# Tuning an antibody against the toxin CcdB

CcdB is a bacterial toxin from a family known for poisoning DNA gyrase. Our target is the version from Desulfuromonadia, and the binder is an antibody Fv.

Target sequence: MAQFDVYENADPESRTVIPFLLDVQHDLHQKLATRTVIPLVPIFSTDMEIKKLCPRFKVMGQDVAMSTPEMAGYPVCDLGIKVMSLTEDRTEILGAIDFLLSGF

Starting antibody: VH: QVQLQESGAEVMKPGASVKISCKATGYIFTNSAMEWVKQRPGHGLEWIGEINLNNGKIYYNEKFKGKATFTADTSSNTAYMQLSSLTSEDSAVYYCARRHGPMDYWGQGTTLTVSS VL: DIELTQSPATLSVTPGDSVSLSCRASQSILFSLHWYQQKSHESPRLLIKYAKVLESGIPSRFSGSGSGTDFTLSINSVETEDFGMYFCQQHGGVQLTFGGGTKLEIK

This is the structural model for those sequences.
Amino acid sequence: MAQFDVYENADPESRTVIPFLLDVQHDLHQKLATRTVIPLVPIFSTDMEIKKLCPRFKVMGQDVAMSTPEMAGYPVCDLGIKVMSLTEDRTEILGAIDFLLSGF
Amino acid sequence: QVQLQESGAEVMKPGASVKISCKATGYIFTNSAMEWVKQRPGHGLEWIGEINLNNGKIYYNEKFKGKATFTADTSSNTAYMQLSSLTSEDSAVYYCARRHGPMDYWGQGTTLTVSS
Amino acid sequence: DIELTQSPATLSVTPGDSVSLSCRASQSILFSLHWYQQKSHESPRLLIKYAKVLESGIPSRFSGSGSGTDFTLSINSVETEDFGMYFCQQHGGVQLTFGGGTKLEIK
Repeated sequence: MAQFDVYENADPESRTVIPFLLDVQHDLHQKLATRTVIPLVPIFSTDMEIKKLCPRFKVMGQDVAMSTPEMAGYPVCDLGIKVMSLTEDRTEILGAIDFLLSGF
Repeated sequence: QVQLQESGAEVMKPGASVKISCKATGYIFTNSAMEWVKQRPGHGLEWIGEINLNNGKIYYNEKFKGKATFTADTSSNTAYMQLSSLTSEDSAVYYCARRHGPMDYWGQGTTLTVSS
Repeated sequence: DIELTQSPATLSVTPGDSVSLSCRASQSILFSLHWYQQKSHESPRLLIKYAKVLESGIPSRFSGSGSGTDFTLSINSVETEDFGMYFCQQHGGVQLTFGGGTKLEIK
């Protein structure tokens, strides 16, 4: 469990819309019972007009968008299986979060 | 090298119980899920259930609730499936498989014969 | 449960032919579909993950396509080692399911 890990969404009802969850919580905060996550959704299932706010990545060969405004706390005990890490995309991910929160 | 080694073939009588083991090597055992799959000769693959070794959650196929029980021993990197109240319908090959997204590594299979 | 229907049940082909195997889901599973090969007396082997991604070590003559409900496994120029069973599997729901399989056999 590390920052920028990508998990399968383990909830079968929301999995049909939100296939993956991106962990954005810094590793210094690993003791918490929750992780801060952002849904990774298929690009055709959302109105993603601002690419800086909702950047796109490939996860397991599929094009997904980071639904940054849907950032939420998620119980650690409910996290699915880790499928990959987006550590190499940290600058774009952090830039989207900064844009959401501060407008830059 | 990821490897899943299952326990050997079993011949059982109806009504008995059997415990099949799946020993994992070559990866961090708690970073994945373990799946159990049934295959009868000449038939397809049937999912029995999953144990998520990261968080301990277990999901059973509804058809196997009460039939199959999953456990794991993280100190020996071994997953177990117990089948109870055996009938001839339980005669099959049983696979364990690691799930990391897909089922990317499979055990060699354990043949169970239940003879009346 | 999400039902997977594979067709055809059997394909009889000559080595060198190109083939397509179909898998249809009873409801959308987005791209959460995987393909496995099983040769006689062997464990299944992962070929394609997430509909389109070739597993490491699998020959490039295999490819996958589709999303939602309709998925295809393609084999360009079948080789003798490719004969056997092919299964699709989904994890869009809590209940994982396999298709009934397609047997690829020599004509």

The site combines charged residues (E8, R15, D78), hydrophobic side chains (P19, F20, P42, M60, I81) and exposed loop backbone around G80. Numbering runs sequentially along each chain, with no antibody numbering scheme.

All structures here are modeled, so read every effect on binding as a prediction. Each round edits the incumbent, the best design so far, and is judged against it.

## Round 1: What does light-chain L96Y do to binding?

Result: Predicted binding strength increases.

In CDR-L3, leucine makes no steady target contact, while the longer tyrosine just reaches target R15. That light touch hardly explains the gain, especially as two hydrogen bonds disappear: heavy-chain N55 to target C77, and light-chain H91 to target E8. L96Y joins the incumbent.

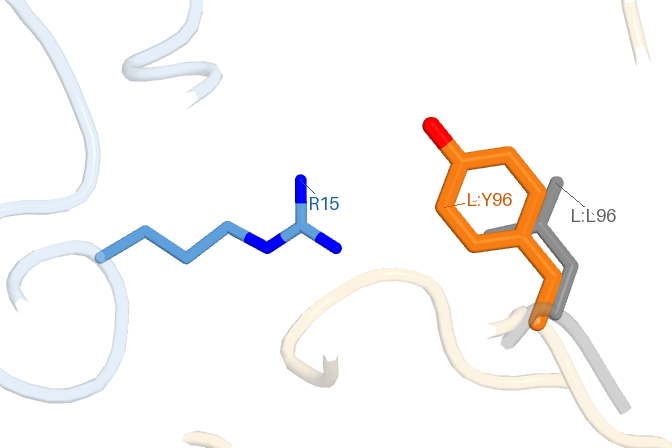
Light-chain L96Y beside target R15, with the old side chain gray, the new one orange and target residues blue. Here and below, any dashes link polar atoms that lie close in one sampled model; the description keeps to bonds found in a majority of the models.

## Round 2: Should we expect light-chain L30V to boost binding?

Result: No, expect about the same binding.

This CDR-L1 leucine rests against target T16, V17, P19 and P42. The shorter valine keeps only T16 and P42, suggesting that the other two contacts add little. The incumbent stays.

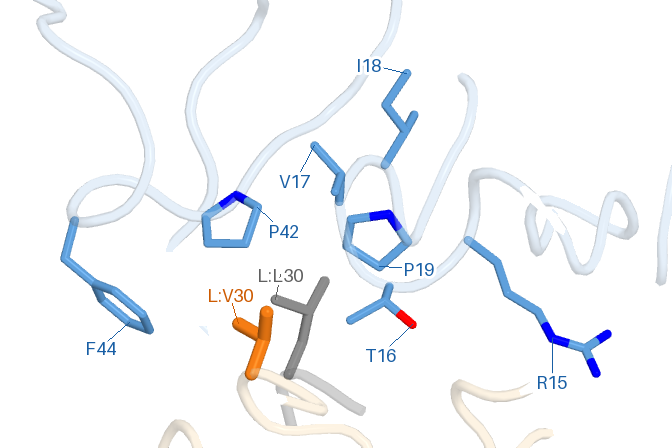
Light-chain L30V with target residues including T16, V17, P19 and P42.

## Round 3: How does light-chain Y50S rate as a modification?

Result: Very harmful, according to the prediction.

The CDR-L2 tyrosine lies against target F20 and M60, and its backbone hydrogen-bonds to Q62. With serine, the complex cannot be modeled confidently, so the new contacts are unknown. Losing a broad ring from a hydrophobic patch is a plausible cause. The edit is dropped.

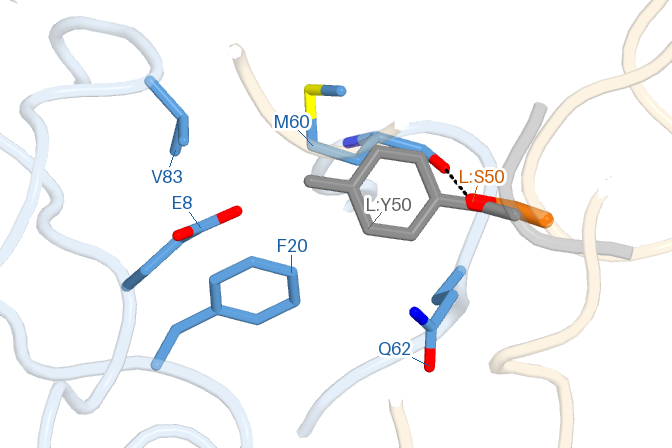
Light-chain Y50S with target residues including F20, M60 and Q62.

## Round 4: Is the heavy-chain N52Y variant predicted to be the better binder?

Result: Yes, it is predicted better.

Asparagine in CDR-H2 only grazes target G80 and I81. Tyrosine packs against A10 and I81, probably filling space between those nonpolar side chains. Heavy-chain Y59 also meets target P12, and light-chain Y96 gains a hydrogen bond to target R15. N52Y is carried forward.

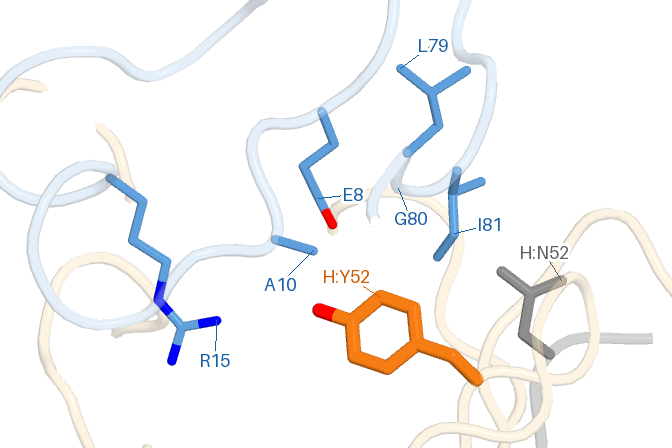
Heavy-chain N52Y with target residues including A10, G80 and I81.

## Round 5: Is heavy-chain E50Y expected to increase affinity?

Result: No, a large decrease is expected.

The CDR-H2 glutamate merely brushes target R15, whereas tyrosine hydrogen-bonds to it. Heavy-chain Y52 gains bonds too, but light-chain L30 loses target V17, and light-chain F31 loses P19 and F20. Lost packing and the removal of a negative charge near arginine may outweigh the new bonds. E50 stays.

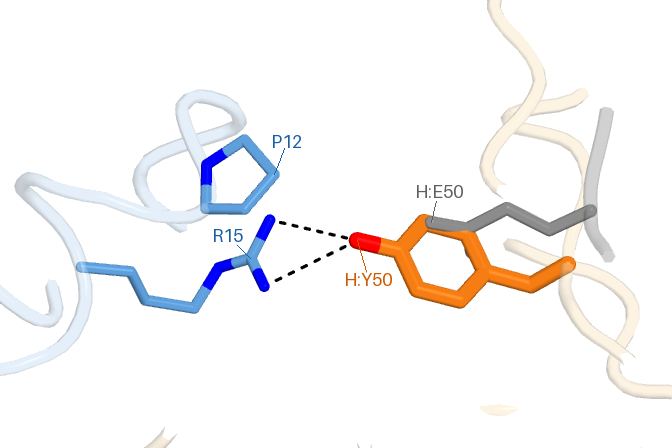
Heavy-chain E50Y with target P12 and R15.

## Round 6: How does heavy-chain S32E affect binding?

Result: Predicted binding strength decreases.

Serine and glutamate at this CDR-H1 position both skim target I81. The changes lie nearby: heavy-chain N54 loses its hydrogen bond to target G80, and heavy-chain H100 loses its hold on I81 and K82. The effect may therefore be indirect. The incumbent is unchanged.

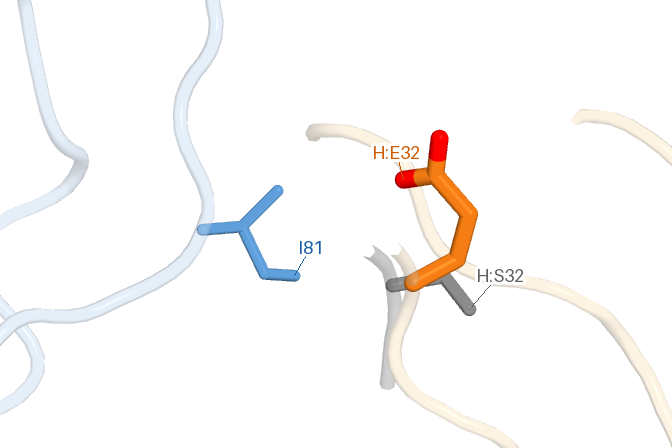
Heavy-chain S32E beside target I81.

## Round 7: Should we expect a boost from heavy-chain H100I + light-chain L30V?

Result: Yes, a boost is predicted.

In CDR-H3, histidine contacts target I81 and V83 and hydrogen-bonds to the K82 backbone. Isoleucine keeps only I81, a natural hydrophobic partner. Light-chain V30 again settles on target T16 and P42. Backbone hydrogen bonds appear from heavy-chain G101 to target E8 and from light-chain H91 to target R15.

L30V looked neutral on an earlier incumbent, which points toward H100I, although that edit is never tested alone. Both are kept.

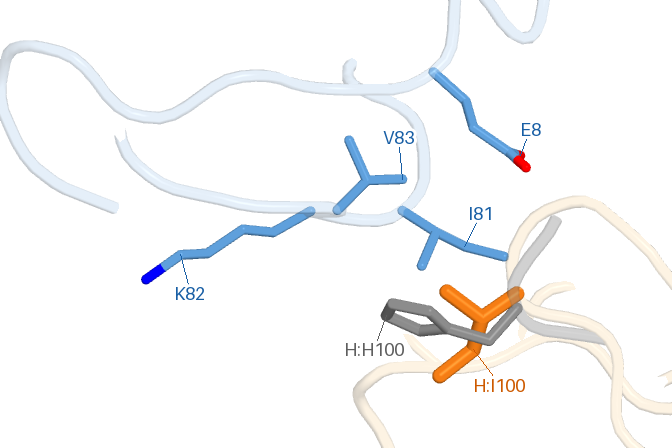
Heavy-chain H100I with target E8, I81, K82 and V83.

## Round 8: How should we rate heavy-chain S32L?

Result: Harmful to predicted binding.

Leucine gets no more of target I81 than serine does. Heavy-chain I100 picks up target V83, while light-chain Y96 loses its hydrogen bond to target R15. These contacts give no clear reason for the decline. Serine remains.

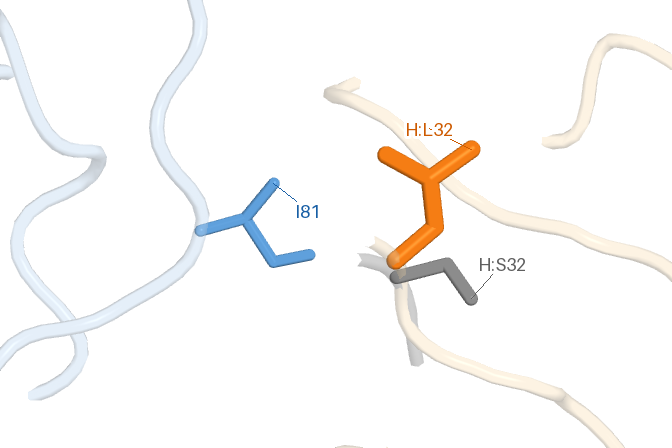
Heavy-chain S32L beside target I81.

## Round 9: Does light-chain H91I + G92T make a better predicted binder?

Result: No, it is predicted far worse.

The original CDR-L3 residues use their backbones to hydrogen-bond with target R15 and T16. The replacements lose both bonds and make only glancing contact, and heavy-chain G101 loses its bond to target E8. Two beta-branched side chains may distort the loop, but their effects cannot be separated. Neither is kept.

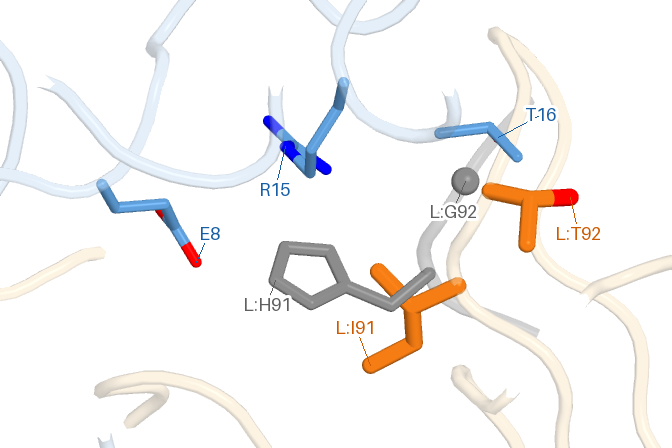
Light-chain H91I + G92T with target E8, R15 and T16.

## Round 10: Is affinity expected to rise with heavy-chain N54L?

Result: No, a decrease is expected.

This CDR-H2 asparagine hydrogen-bonds to the backbone of target L79 and G80. Leucine has a similar size but no polar group, and makes no lasting contact. Exposed backbone seems to need a polar partner here, so N54 stays.

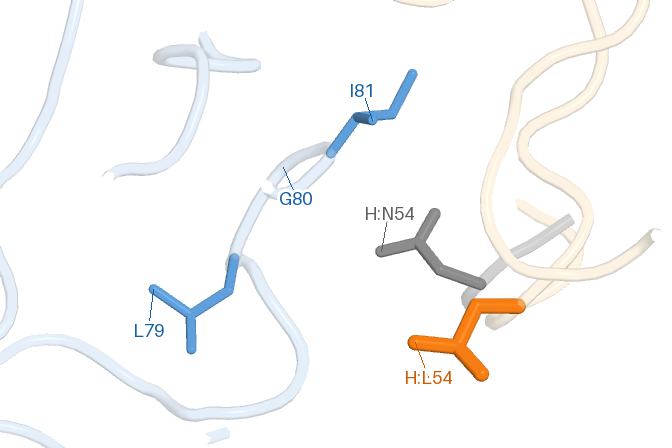
Heavy-chain N54L with target L79, G80 and I81.

## Round 11: What is the impact of heavy-chain P102F?

Result: Predicted binding strength falls sharply.

Proline in CDR-H3 sits at the fringe of target M60, and phenylalanine packs against it. However, heavy-chain G101 loses its bond to target E8, and light-chain V30 and G92 lose their grip on target T16. Proline may hold the loop in a shape that supports those contacts. The edit is discarded.

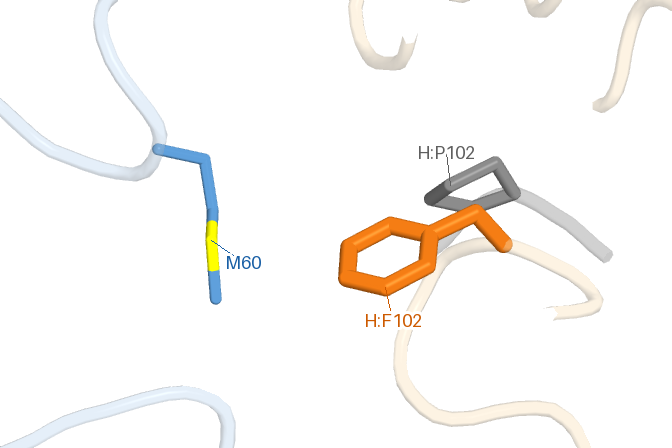
Heavy-chain P102F beside target M60.

## Round 12: Should heavy-chain S32F + light-chain F31I boost binding?

Result: No, expect little change.

Heavy-chain F32 still only grazes target I81. In CDR-L1, isoleucine keeps target P42 and Q62 but gives up P19 and F20. Heavy-chain N54 loses both backbone partners, while heavy-chain I100 gains target V83 and light-chain G92 bonds to target R15. Gains and losses may cancel, and neither edit can be judged alone. The incumbent holds.

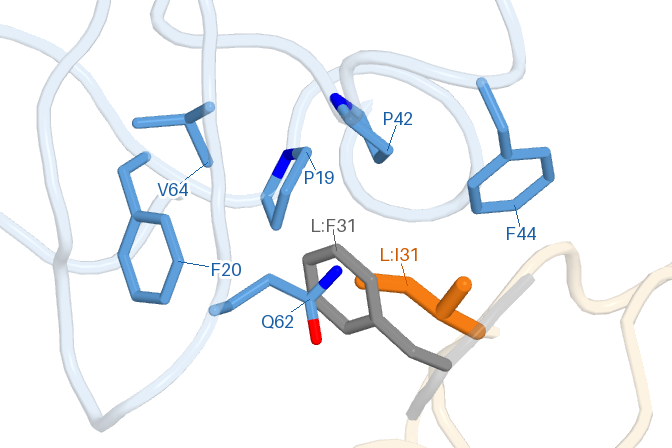
Light-chain F31I with target residues including P19, F20, P42 and Q62.

## Round 13: How does heavy-chain S32V rate?

Result: Very harmful to predicted binding.

Valine, like serine, hardly meets target I81, and heavy-chain N54 loses its bond to target G80. That cannot readily explain so large a drop, since the previous variant loses the same bond and holds level. None of the larger side chains tried here improves the direct contact. S32 stays.

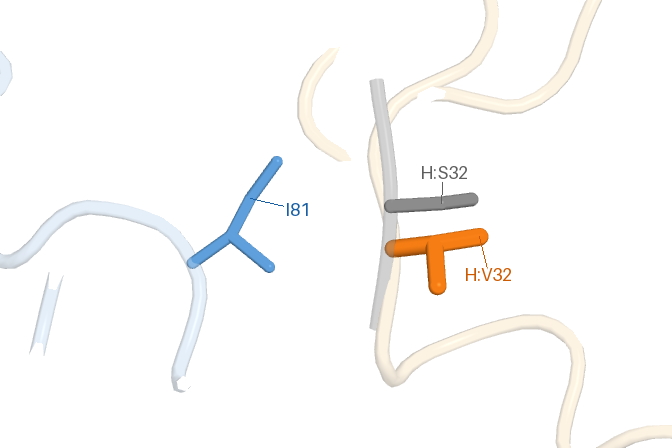
Heavy-chain S32V beside target I81.

## Round 14: Is heavy-chain G101N predicted to be the better binder?

Result: No, it is predicted much worse.

The CDR-H3 glycine hydrogen-bonds to target E8 through its backbone. Asparagine trades that bond for packing against M60. Light-chain V30 also loses target T16, and light-chain Y50 stops packing against target Q62. The loop probably needs glycine's small size or backbone freedom, and G101 is retained.

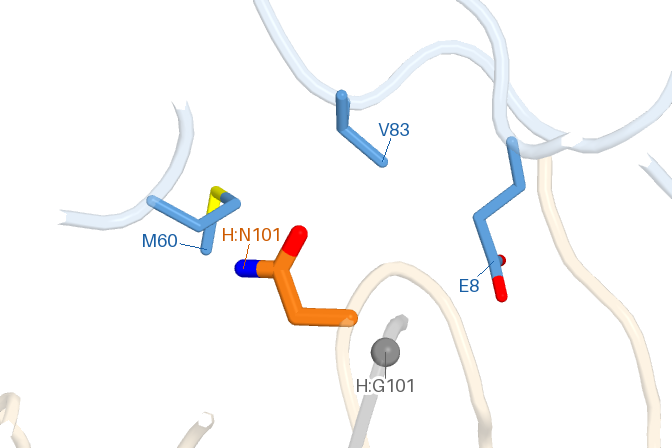
Heavy-chain G101N with target E8, M60 and V83.

## Round 15: Is heavy-chain Y52F + light-chain G92R expected to raise affinity?

Result: No, a steep decrease is expected.

Heavy-chain F52 preserves the packing on target A10 and I81. Light-chain R92 lies against target T16 and bonds to its backbone, replacing glycine's own backbone bond. Meanwhile, light-chain V30 loses T16 and light-chain H91 loses its bond to target R15. Crowding by arginine is plausible, but the missing tyrosine hydroxyl could matter too. Both edits are dropped.

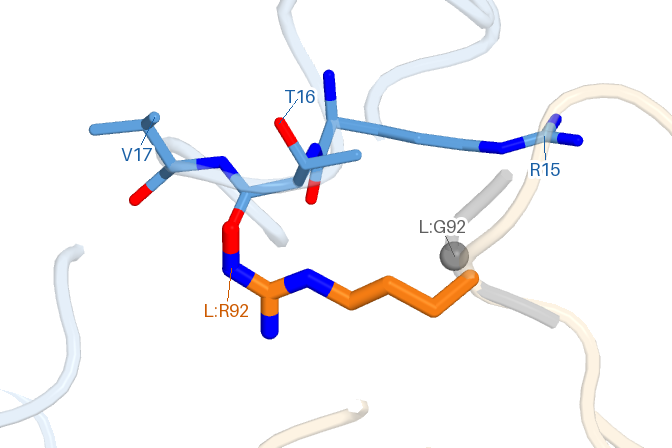
Light-chain G92R with target R15, T16 and V17.

## Round 16: What does light-chain K52T do to binding?

Result: Predicted binding strength increases.

Lysine in CDR-L2 makes only slight contact with target Q62, whereas threonine hydrogen-bonds to it. A short side chain probably presents its polar group more steadily than a long, flexible one. K52T joins the incumbent.

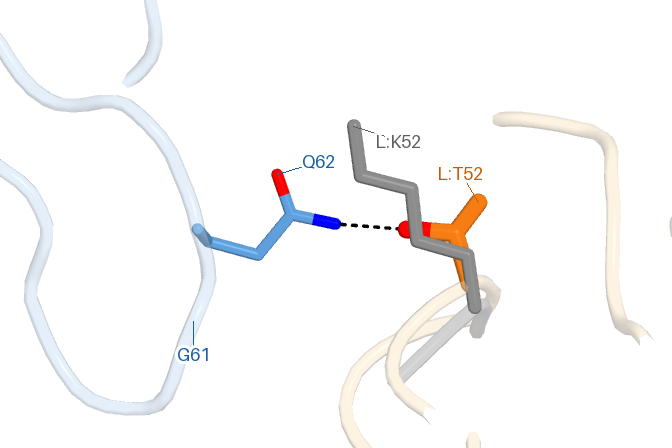
Light-chain K52T with target G61 and Q62.

## What CcdB wants from a binder

The best design carries heavy-chain N52Y + H100I and light-chain L30V + K52T + L96Y. It is predicted to bind far better than the start, with a confidently modeled interface.

Final antibody: VH: QVQLQESGAEVMKPGASVKISCKATGYIFTNSAMEWVKQRPGHGLEWIGEIYLNNGKIYYNEKFKGKATFTADTSSNTAYMQLSSLTSEDSAVYYCARRIGPMDYWGQGTTLTVSS VL: DIELTQSPATLSVTPGDSVSLSCRASQSIVFSLHWYQQKSHESPRLLIKYATVLESGIPSRFSGSGSGTDFTLSINSVETEDFGMYFCQQHGGVQYTFGGGTKLEIK

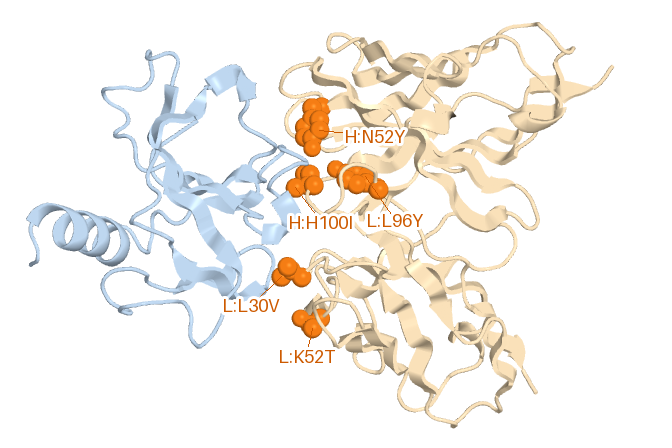
The final complex, with the target pale blue, the binder pale orange and side chains that differ from the start as orange spheres.

On the heavy chain, the predictions favor an aromatic ring at 52 against target A10 and I81, with hydrophobic I100 alongside. Position 54 wants a polar side chain for the target's L79 and G80 backbone. Heavy-chain K57 and R99 form salt bridges with target D78 and E8, though neither is tested by an edit.

On the light chain, they favor tyrosine at 50 over target F20 and M60, a short hydrogen-bonding side chain at 52 for target Q62, and tyrosine at 96 against target R15. Either leucine or valine serves at 30. The backbone of light-chain 91 to 93 holds target R15 and T16, and both variants that replace light-chain G92 fare much worse, albeit with a second edit.

The predictions argue against enlarging heavy-chain S32, or replacing heavy-chain E50, G101 or P102 to win one new contact. Above all, they favor additions that preserve the existing hold on target E8, R15 and T16.